# Designing a minibinder for a DUF402 protein

A binder for this site has to cover an oily surface while also accommodating the charges around it. The target, a DUF402 domain-containing protein from unclassified Chloroflexota, presents a sheet rich in aromatic side chains, interspersed with and bordered by aspartates and glutamates. Burying the rings is generally favorable, but burying an acid without a partner is costly.

Target sequence: MQSSEEFTVHKLDFQGHEVWRYAGRVLARHASSLTLEAVFDHDDEEFFGLRLQRGDRFVETYYIDRWYNVFAIYDGEQGGLKGWYCNIARPARIEANDLFAEDLALDLIVDRRGKWWVADEAEFEALPITKDDRRRASEALTELQRLASARAGPFSAQA

Starting binder, 64 residues: MRVRKSELLEIILSILEKENLEQPKRYFRKVINEEPGDSISIETAERYLSRLEKVLFFARMGNR

Folding the sequences together gives this model.
């Protein structure tokens, strides 16, 4: 029937050092993106202003040609969208069933209405990255903010 | 203002121990110990704590 294909996601720091790895179940695979599923399995908590509850679903899209990834977060009991967590990172690299993403610190949190907050700007400003990396990361953040306000792209579904 | 590396690391490792997360322990030991001297700026310490928060977020997405 449908595959239970799994990827290992390697979360790397800006220097390529592996910080954490986790498995995600494949929901969709396209030419330039991979969408995975994970389920929140912890007591209720606040994460960048989003209320997370056990059972909440994370629908995580990674891109090989964009400087961000986007996690759509759904309520585990009611199924409704809670919001989005977006992370600024260098484009993902895929090798077999492994995905690698180098985190550049900046995050964008978007609520169901398209309002956003930027997180970890101080960490980003302190990173010893190249001017080109800094430019691409900043452009990616601006693009995400534009898409969120317009309810477009990764933010176009599930209001 | 400065923070002792050993104190920061102890806090981070204690939190990771409670969560049973071994891989990030190695990462934090490596990167914090590589900082020069026996202390770091408060700003640098805050960056490591922010990084820890993200690790906990990802770890709490179950992969059962």
């Amino acid at each position: 029937m449908q595959s239970s294909e799994e990827f290992t996601v390697h979360k790397l720091d800006f220097q390529g050092h592996e910080v954490w790895r986790y498995a995600g179940r494949v929901l969709a695979r396209h030419a330039s993106s991979l969408t995975l599923e994970a389920v929140f399995d912890h007591d209720d908590e606040e994460f960048f202003g989003l209320r997370l509850q056990r059972g909440d679903r994370f629908v995580e899209t990674y891109y090989i040609d964009r400087w961000y990834n986007v996690f759509a977060i759904y309520d585990g009991e009611q199924g409704g969208l809670k919001g989005w967590y977006c992370n600024i990172a260098r484009p993902a690299r895929i090798e077999a069933n492994d995905l690698f993403a180098e985190d550049l610190a900046l995050d964008l949190i978007v609520d169901r209405r398209g309002k956003w907050w930027v997180a970890d700007e101080a960490e980003f400003e302190a990173l010893p990255i190249t001017k080109d990396d800094r430019r691409r990361a900043s452009e990616a953040l601006t693009e995400l903010q534009r898409l969120a306000s317009a309810r477009a792209g990764p933010f176009s579904a599930q209001a | 203002m400065r923070v002792r590396k050993s104190e920061l690391l102890e806090i981070i490792l204690s939190i990771l121990e409670k969560e049973n997360l071994e891989q990030p322990k190695r990462y934090f030991r490596k990167v914090i110990n590589e900082e020069p001297g026996d202390s770091i700026s408060i700003e640098t310490a805050e960056r490591y704590l922010s990084r820890l928060e993200k690790v906990l977020f990802f770890a709490r997405m179950g992969n059962r």

Binding was never measured, so every structure and outcome here is a computed prediction.

At the start, the binder's third helix and the loop after it laid F57, F58 and M61 against the target's aromatic sheet, while binder K54 formed salt bridges with target D103, D107 and D120. The second helix covered the stretch from target D13 to W20. This sequence was the first working design, meaning the best so far, on which each trial was built and against which it was judged.

## Trial 1: E53Y/A59G

The pair E53Y/A59G left predicted binding about the same. In the third helix, the new tyrosine rested on target F47, which the glutamate had only grazed, while the glycine gave up most of the alanine's contact with target W20. Neighboring contacts shifted without net benefit, and neither mutation was kept.

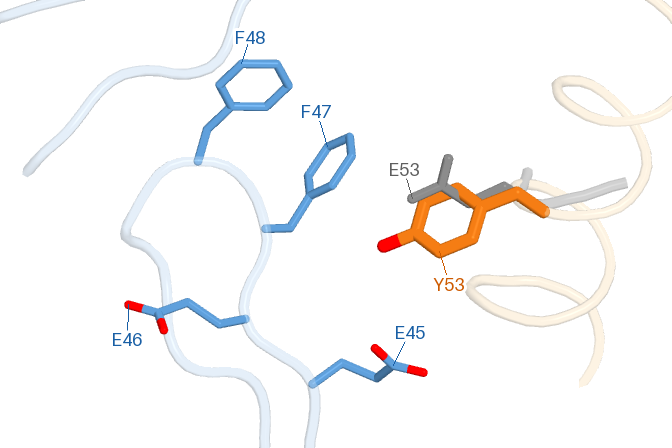
Binder mutation E53Y, with the old side chain in gray, the new one in orange, and target E45, E46, F47 and F48 in blue. Dashes in these pictures mark polar contacts in a single prediction; a bond that most other predictions lack is treated as absent in the text.

## Trial 2: M61W

M61W performed on a par with the working design in silico. From the binder's terminal loop, methionine had touched target Y22, A38, F58 and F71; tryptophan touched target A38, F40 and F58. The patch apparently accepted a larger hydrophobic group without rewarding it, and methionine stayed.

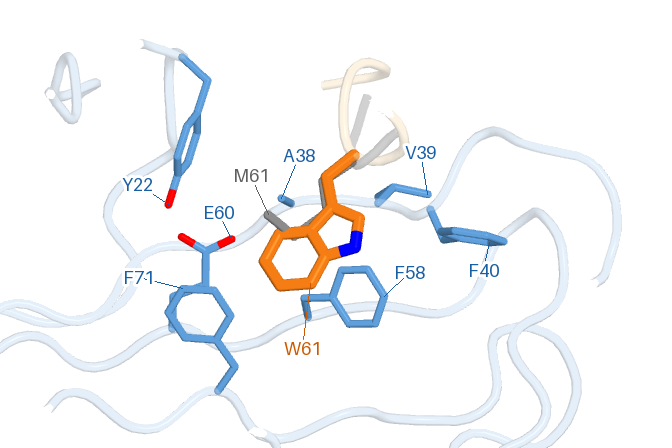
M61W among target Y22, A38, F40, F58 and F71.

## Trial 3: P24I

With P24I, the modelled interface was essentially unchanged. Isoleucine in the second helix leaned on target W20 as proline had, suggesting that one compact nonpolar residue could stand in for the other. The working design kept its proline.

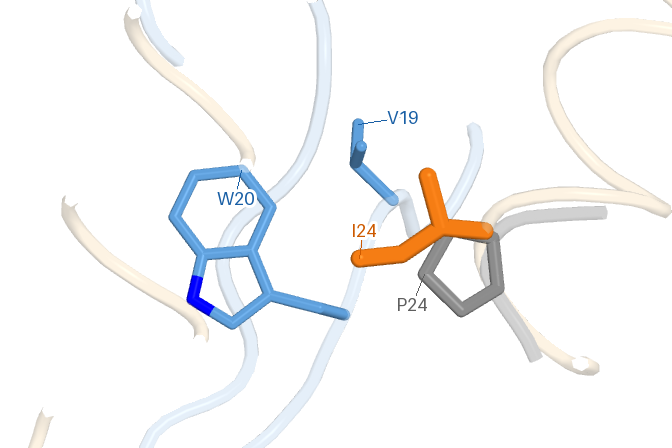
P24I beside target V19 and W20.

## Trial 4: M61N

The M61N variant was predicted to bind worse and was dropped. Of methionine's partners, asparagine retained only target F58, and elsewhere binder Q23 lost its hydrogen bond to target E18. Given that tryptophan was tolerated, a short polar amide was probably a poor cover for this oily patch.

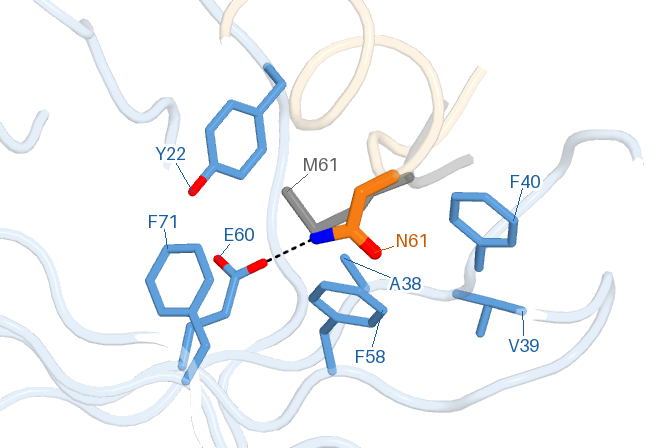
M61N with target Y22, A38, F58 and F71.

## Trial 5: A59G

On its own, A59G made no appreciable difference to expected affinity and was not adopted. Removing the methyl group again left little contact with target W20, so that small contact seemed to contribute little.

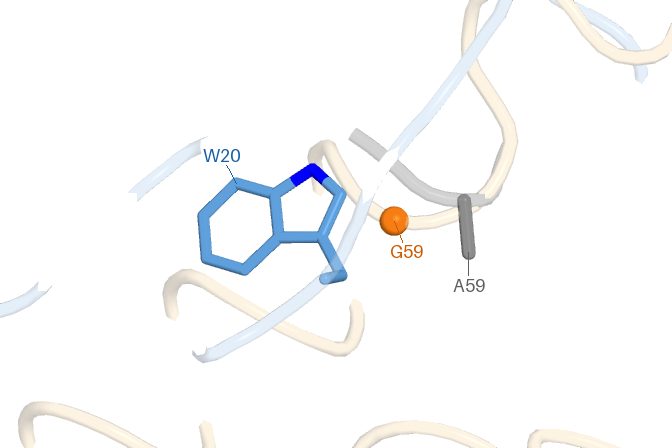
A59G next to target W20.

## Trial 6: P24K

P24K made the modelled interface deteriorate sharply. Lysine reached target V19 as well as W20, but the hydrogen bond from binder Q23 to target E18 disappeared. A long, charged side chain likely fitted badly where proline and isoleucine had sat comfortably, and the mutation was discarded.

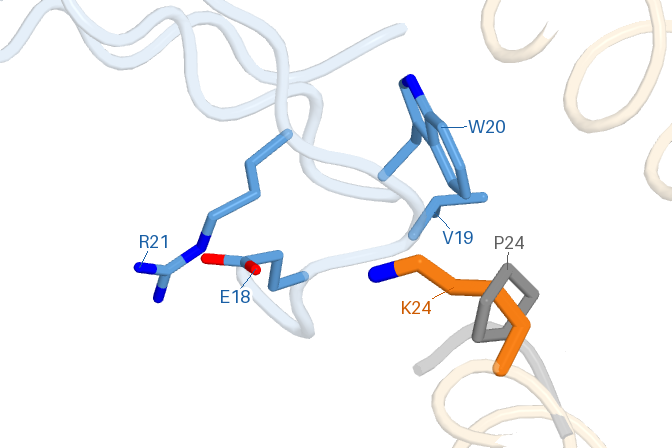
P24K alongside target E18, V19, W20 and R21.

## Trial 7: R64Q

R64Q was predicted to bind about as well as the working design, which stayed as it was. The terminal arginine had formed a salt bridge with target D41 but also lay near the positive charge of target R54. Glutamine made no lasting contact, so the lost attraction and repulsion may have cancelled.

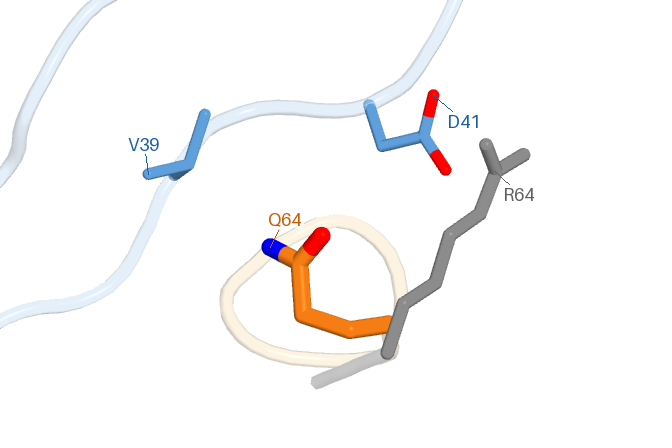
R64Q near target V39 and D41.

## Trial 8: V55R

V55R underperformed badly in silico and was rejected. The third-helix valine had only brushed target V19, whereas arginine lay against target W20, and binder F57 lost contact with target Y85. Added bulk and charge may have disturbed the aromatic packing nearby.

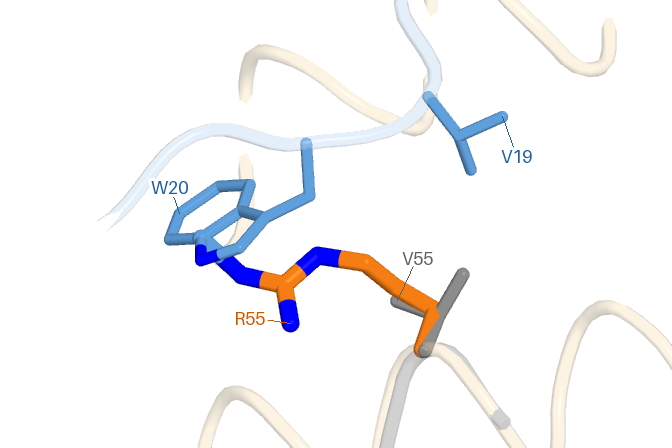
V55R with target V19 and W20.

## Trial 9: K30T/F57Y

Together, K30T/F57Y were expected to reduce affinity, and neither was carried forward. Binder position 30 only skimmed target H17 before and after. At position 57, tyrosine kept target F47 and L52 but lost target F58, F71 and Y85. A hydroxyl in a hydrophobic pocket is the likelier cause, although this trial did not separate the mutations.

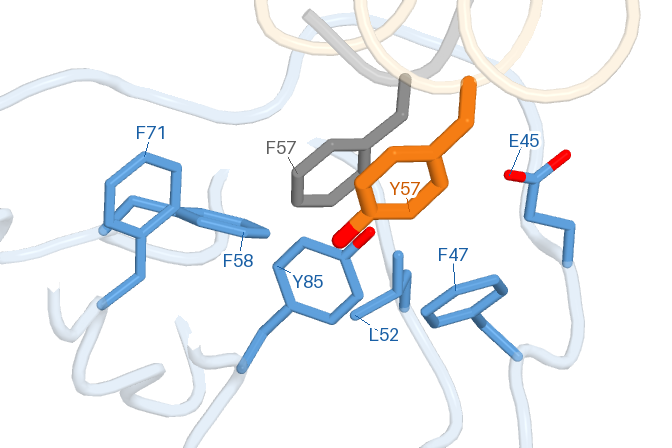
F57Y amid target F47, L52, F58, F71 and Y85.

## Trial 10: F58W/M61I

The modelled interface improved with F58W/M61I, and both entered the working design. Binder F58 had touched target K11, Y22 and F71; tryptophan kept K11 and spread toward target V19, W20 and D103. Isoleucine at binder position 61 retained only target F58, while binder Q23 gained a hydrogen bond to the backbone of target R21. The broader ring and shorter hydrophobic neighbor may have complemented each other, but neither can be credited alone.

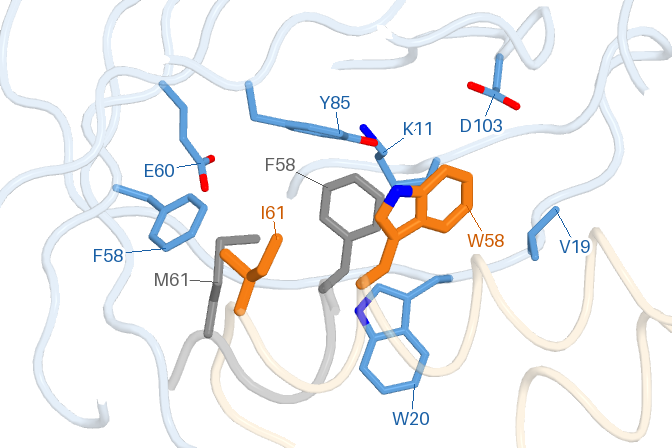
F58W/M61I with target K11, V19, W20, F58 and D103.

## Trial 11: P24F

P24F was predicted to bind far worse than the new working design, so proline remained. The ring touched target V19 and W20, but binder Q23 lost its bond to the target R21 backbone and binder K54 lost its salt bridge to target D120. Since uncharged phenylalanine also fared very poorly, size probably mattered here as well as any effect of lysine's charge.

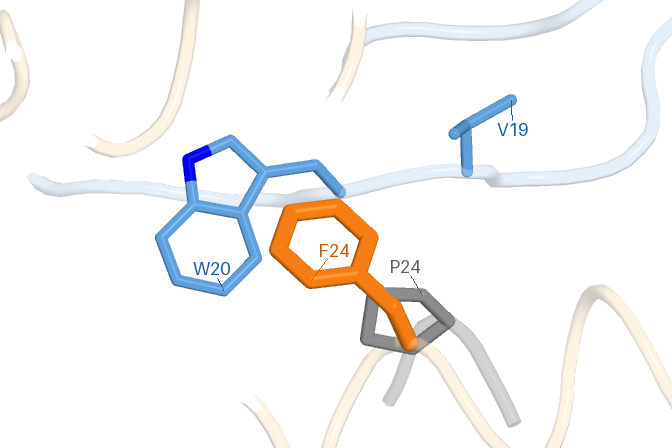
P24F against target V19 and W20.

## Trial 12: Y27K

A large drop in expected affinity followed Y27K, which was set aside. The second-helix tyrosine had hydrogen-bonded to target D13 while lying against D13, H17 and V19. Lysine replaced all this with a salt bridge to D13, and other contacts rearranged. The charge pair apparently could not substitute for a ring that offered both packing and a hydrogen bond.

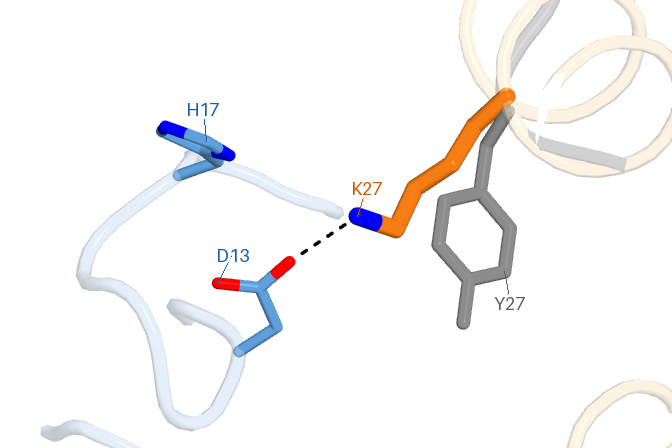
Y27K near target D13 and H17, with the old binder superimposed on the new pose.

## Trial 13: Q23I

Q23I outperformed the working design in silico and was carried forward. Glutamine in the second helix had touched target W20 and hydrogen-bonded to the R21 backbone; isoleucine simply nestled against target R21. Exposed hydrogen bonds compete with water, so nonpolar contact may have been worth more here.

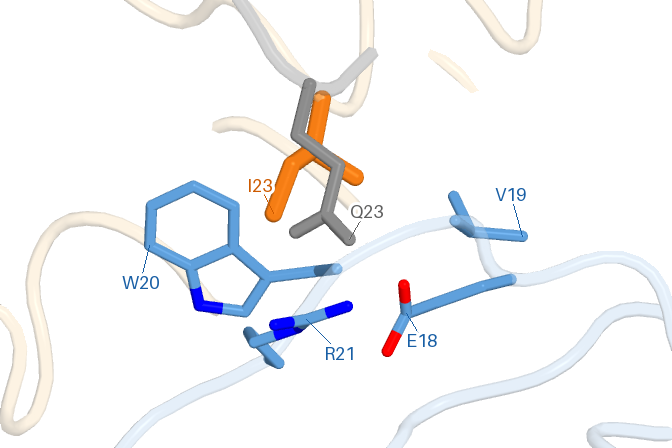
Q23I beside target E18, V19, W20 and R21.

## Trial 14: R60F

R60F was expected to enhance affinity and joined the working design. At the end of the third helix, phenylalanine preserved arginine's contacts with target F40 and H42 and its backbone hydrogen bond to target D41. It exchanged the salt bridge with target E45 for packing against E45 and F47, and binder E19 gained a hydrogen bond to target H42. Better coverage of the aromatic surface plausibly outweighed the lost charge pair and losses elsewhere, including binder S50's hydrogen bond to target D120.

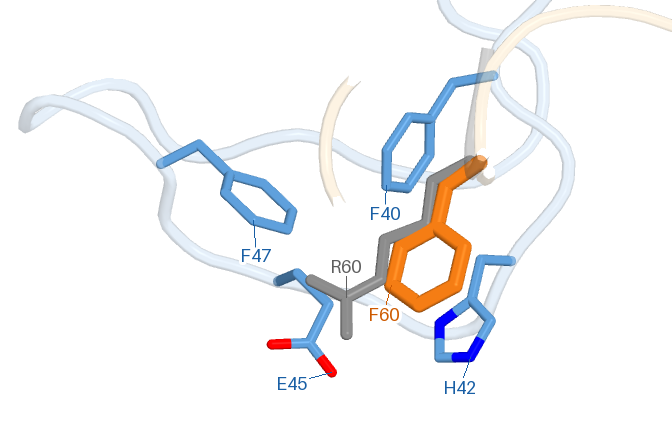
R60F among target F40, H42, E45 and F47.

## Trial 15: F57W

The modelled interface deteriorated with F57W, and phenylalanine was retained. Tryptophan still met target F47, L52 and Y85 but no longer target F48 or F58. Along with the earlier tyrosine variant, this suggested a pocket closely matched to a plain phenyl ring.

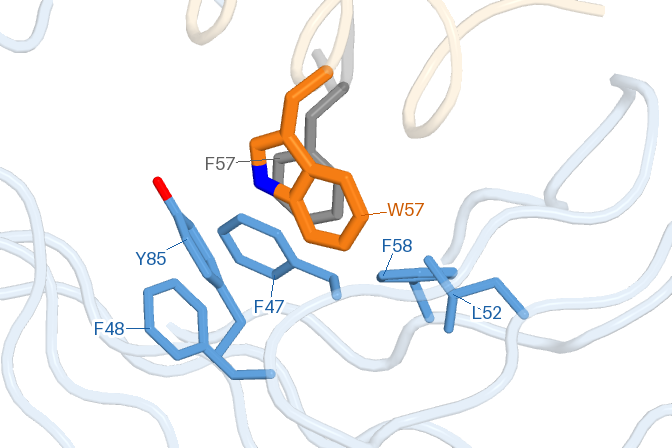
F57W with target F47, F48, L52, F58 and Y85.

## Trial 16: I23L/N63D

Predicted binding held level with I23L/N63D, and the pair was not kept. Leucine added target E18 and V19 to the W20 and R21 that isoleucine by then touched. In the terminal loop, asparagine had grazed target Y22 and A23, whereas aspartate sat near the like charge of target D41. The effects may have offset each other, or both may have been small.

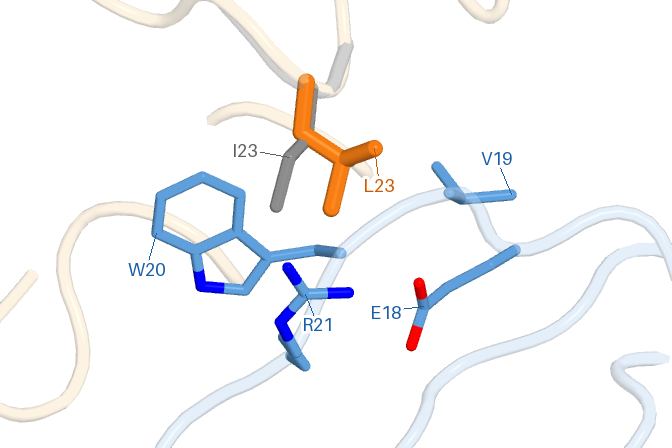
I23L alongside target E18, V19, W20 and R21.

## What this target wants

The best design carried Q23I/F58W/R60F/M61I. It was predicted to bind far better than the start, with a confidently modelled interface.

Final sequence: MRVRKSELLEIILSILEKENLEIPKRYFRKVINEEPGDSISIETAERYLSRLEKVLFWAFIGNR

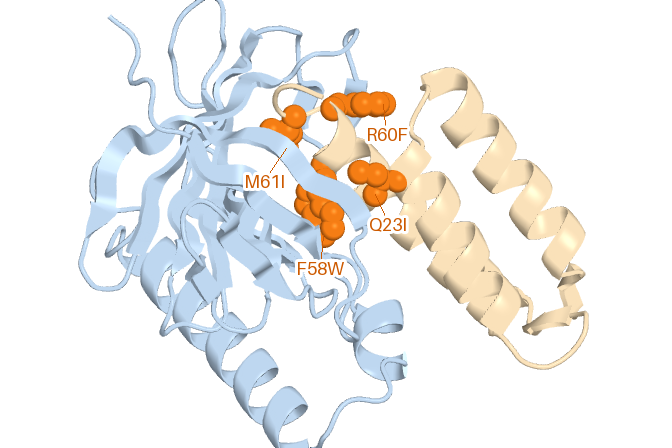
The whole final complex, with the target in pale blue, the binder in pale orange, and side chains that differ from the start as orange spheres.

The predictions favor a hydrophobic cluster around the end of the binder's third helix: phenylalanine at 57 in the pocket lined by target F47, L52 and Y85, phenylalanine at 60 against target F40 and H42, and tryptophan at 58 paired with isoleucine at 61. On the second helix, they favor an aliphatic residue at 23, a compact nonpolar one at 24 against target W20, and tyrosine at 27 by target D13. Binder K54's salt bridges to target D103 and D107 persisted, as did backbone hydrogen bonds from binder positions 60 and 62 to target D41 and V39, though their importance was not directly tested.

The predictions disfavor long or bulky residues at binder position 24, lysine at 27, arginine at 55, a short polar residue at 61, and probably any ring larger or more polar than phenylalanine's at 57. Despite the target's many acids, every trial that introduced a lysine or arginine was predicted to bind far worse, and the gains came from well-fitted hydrophobic side chains.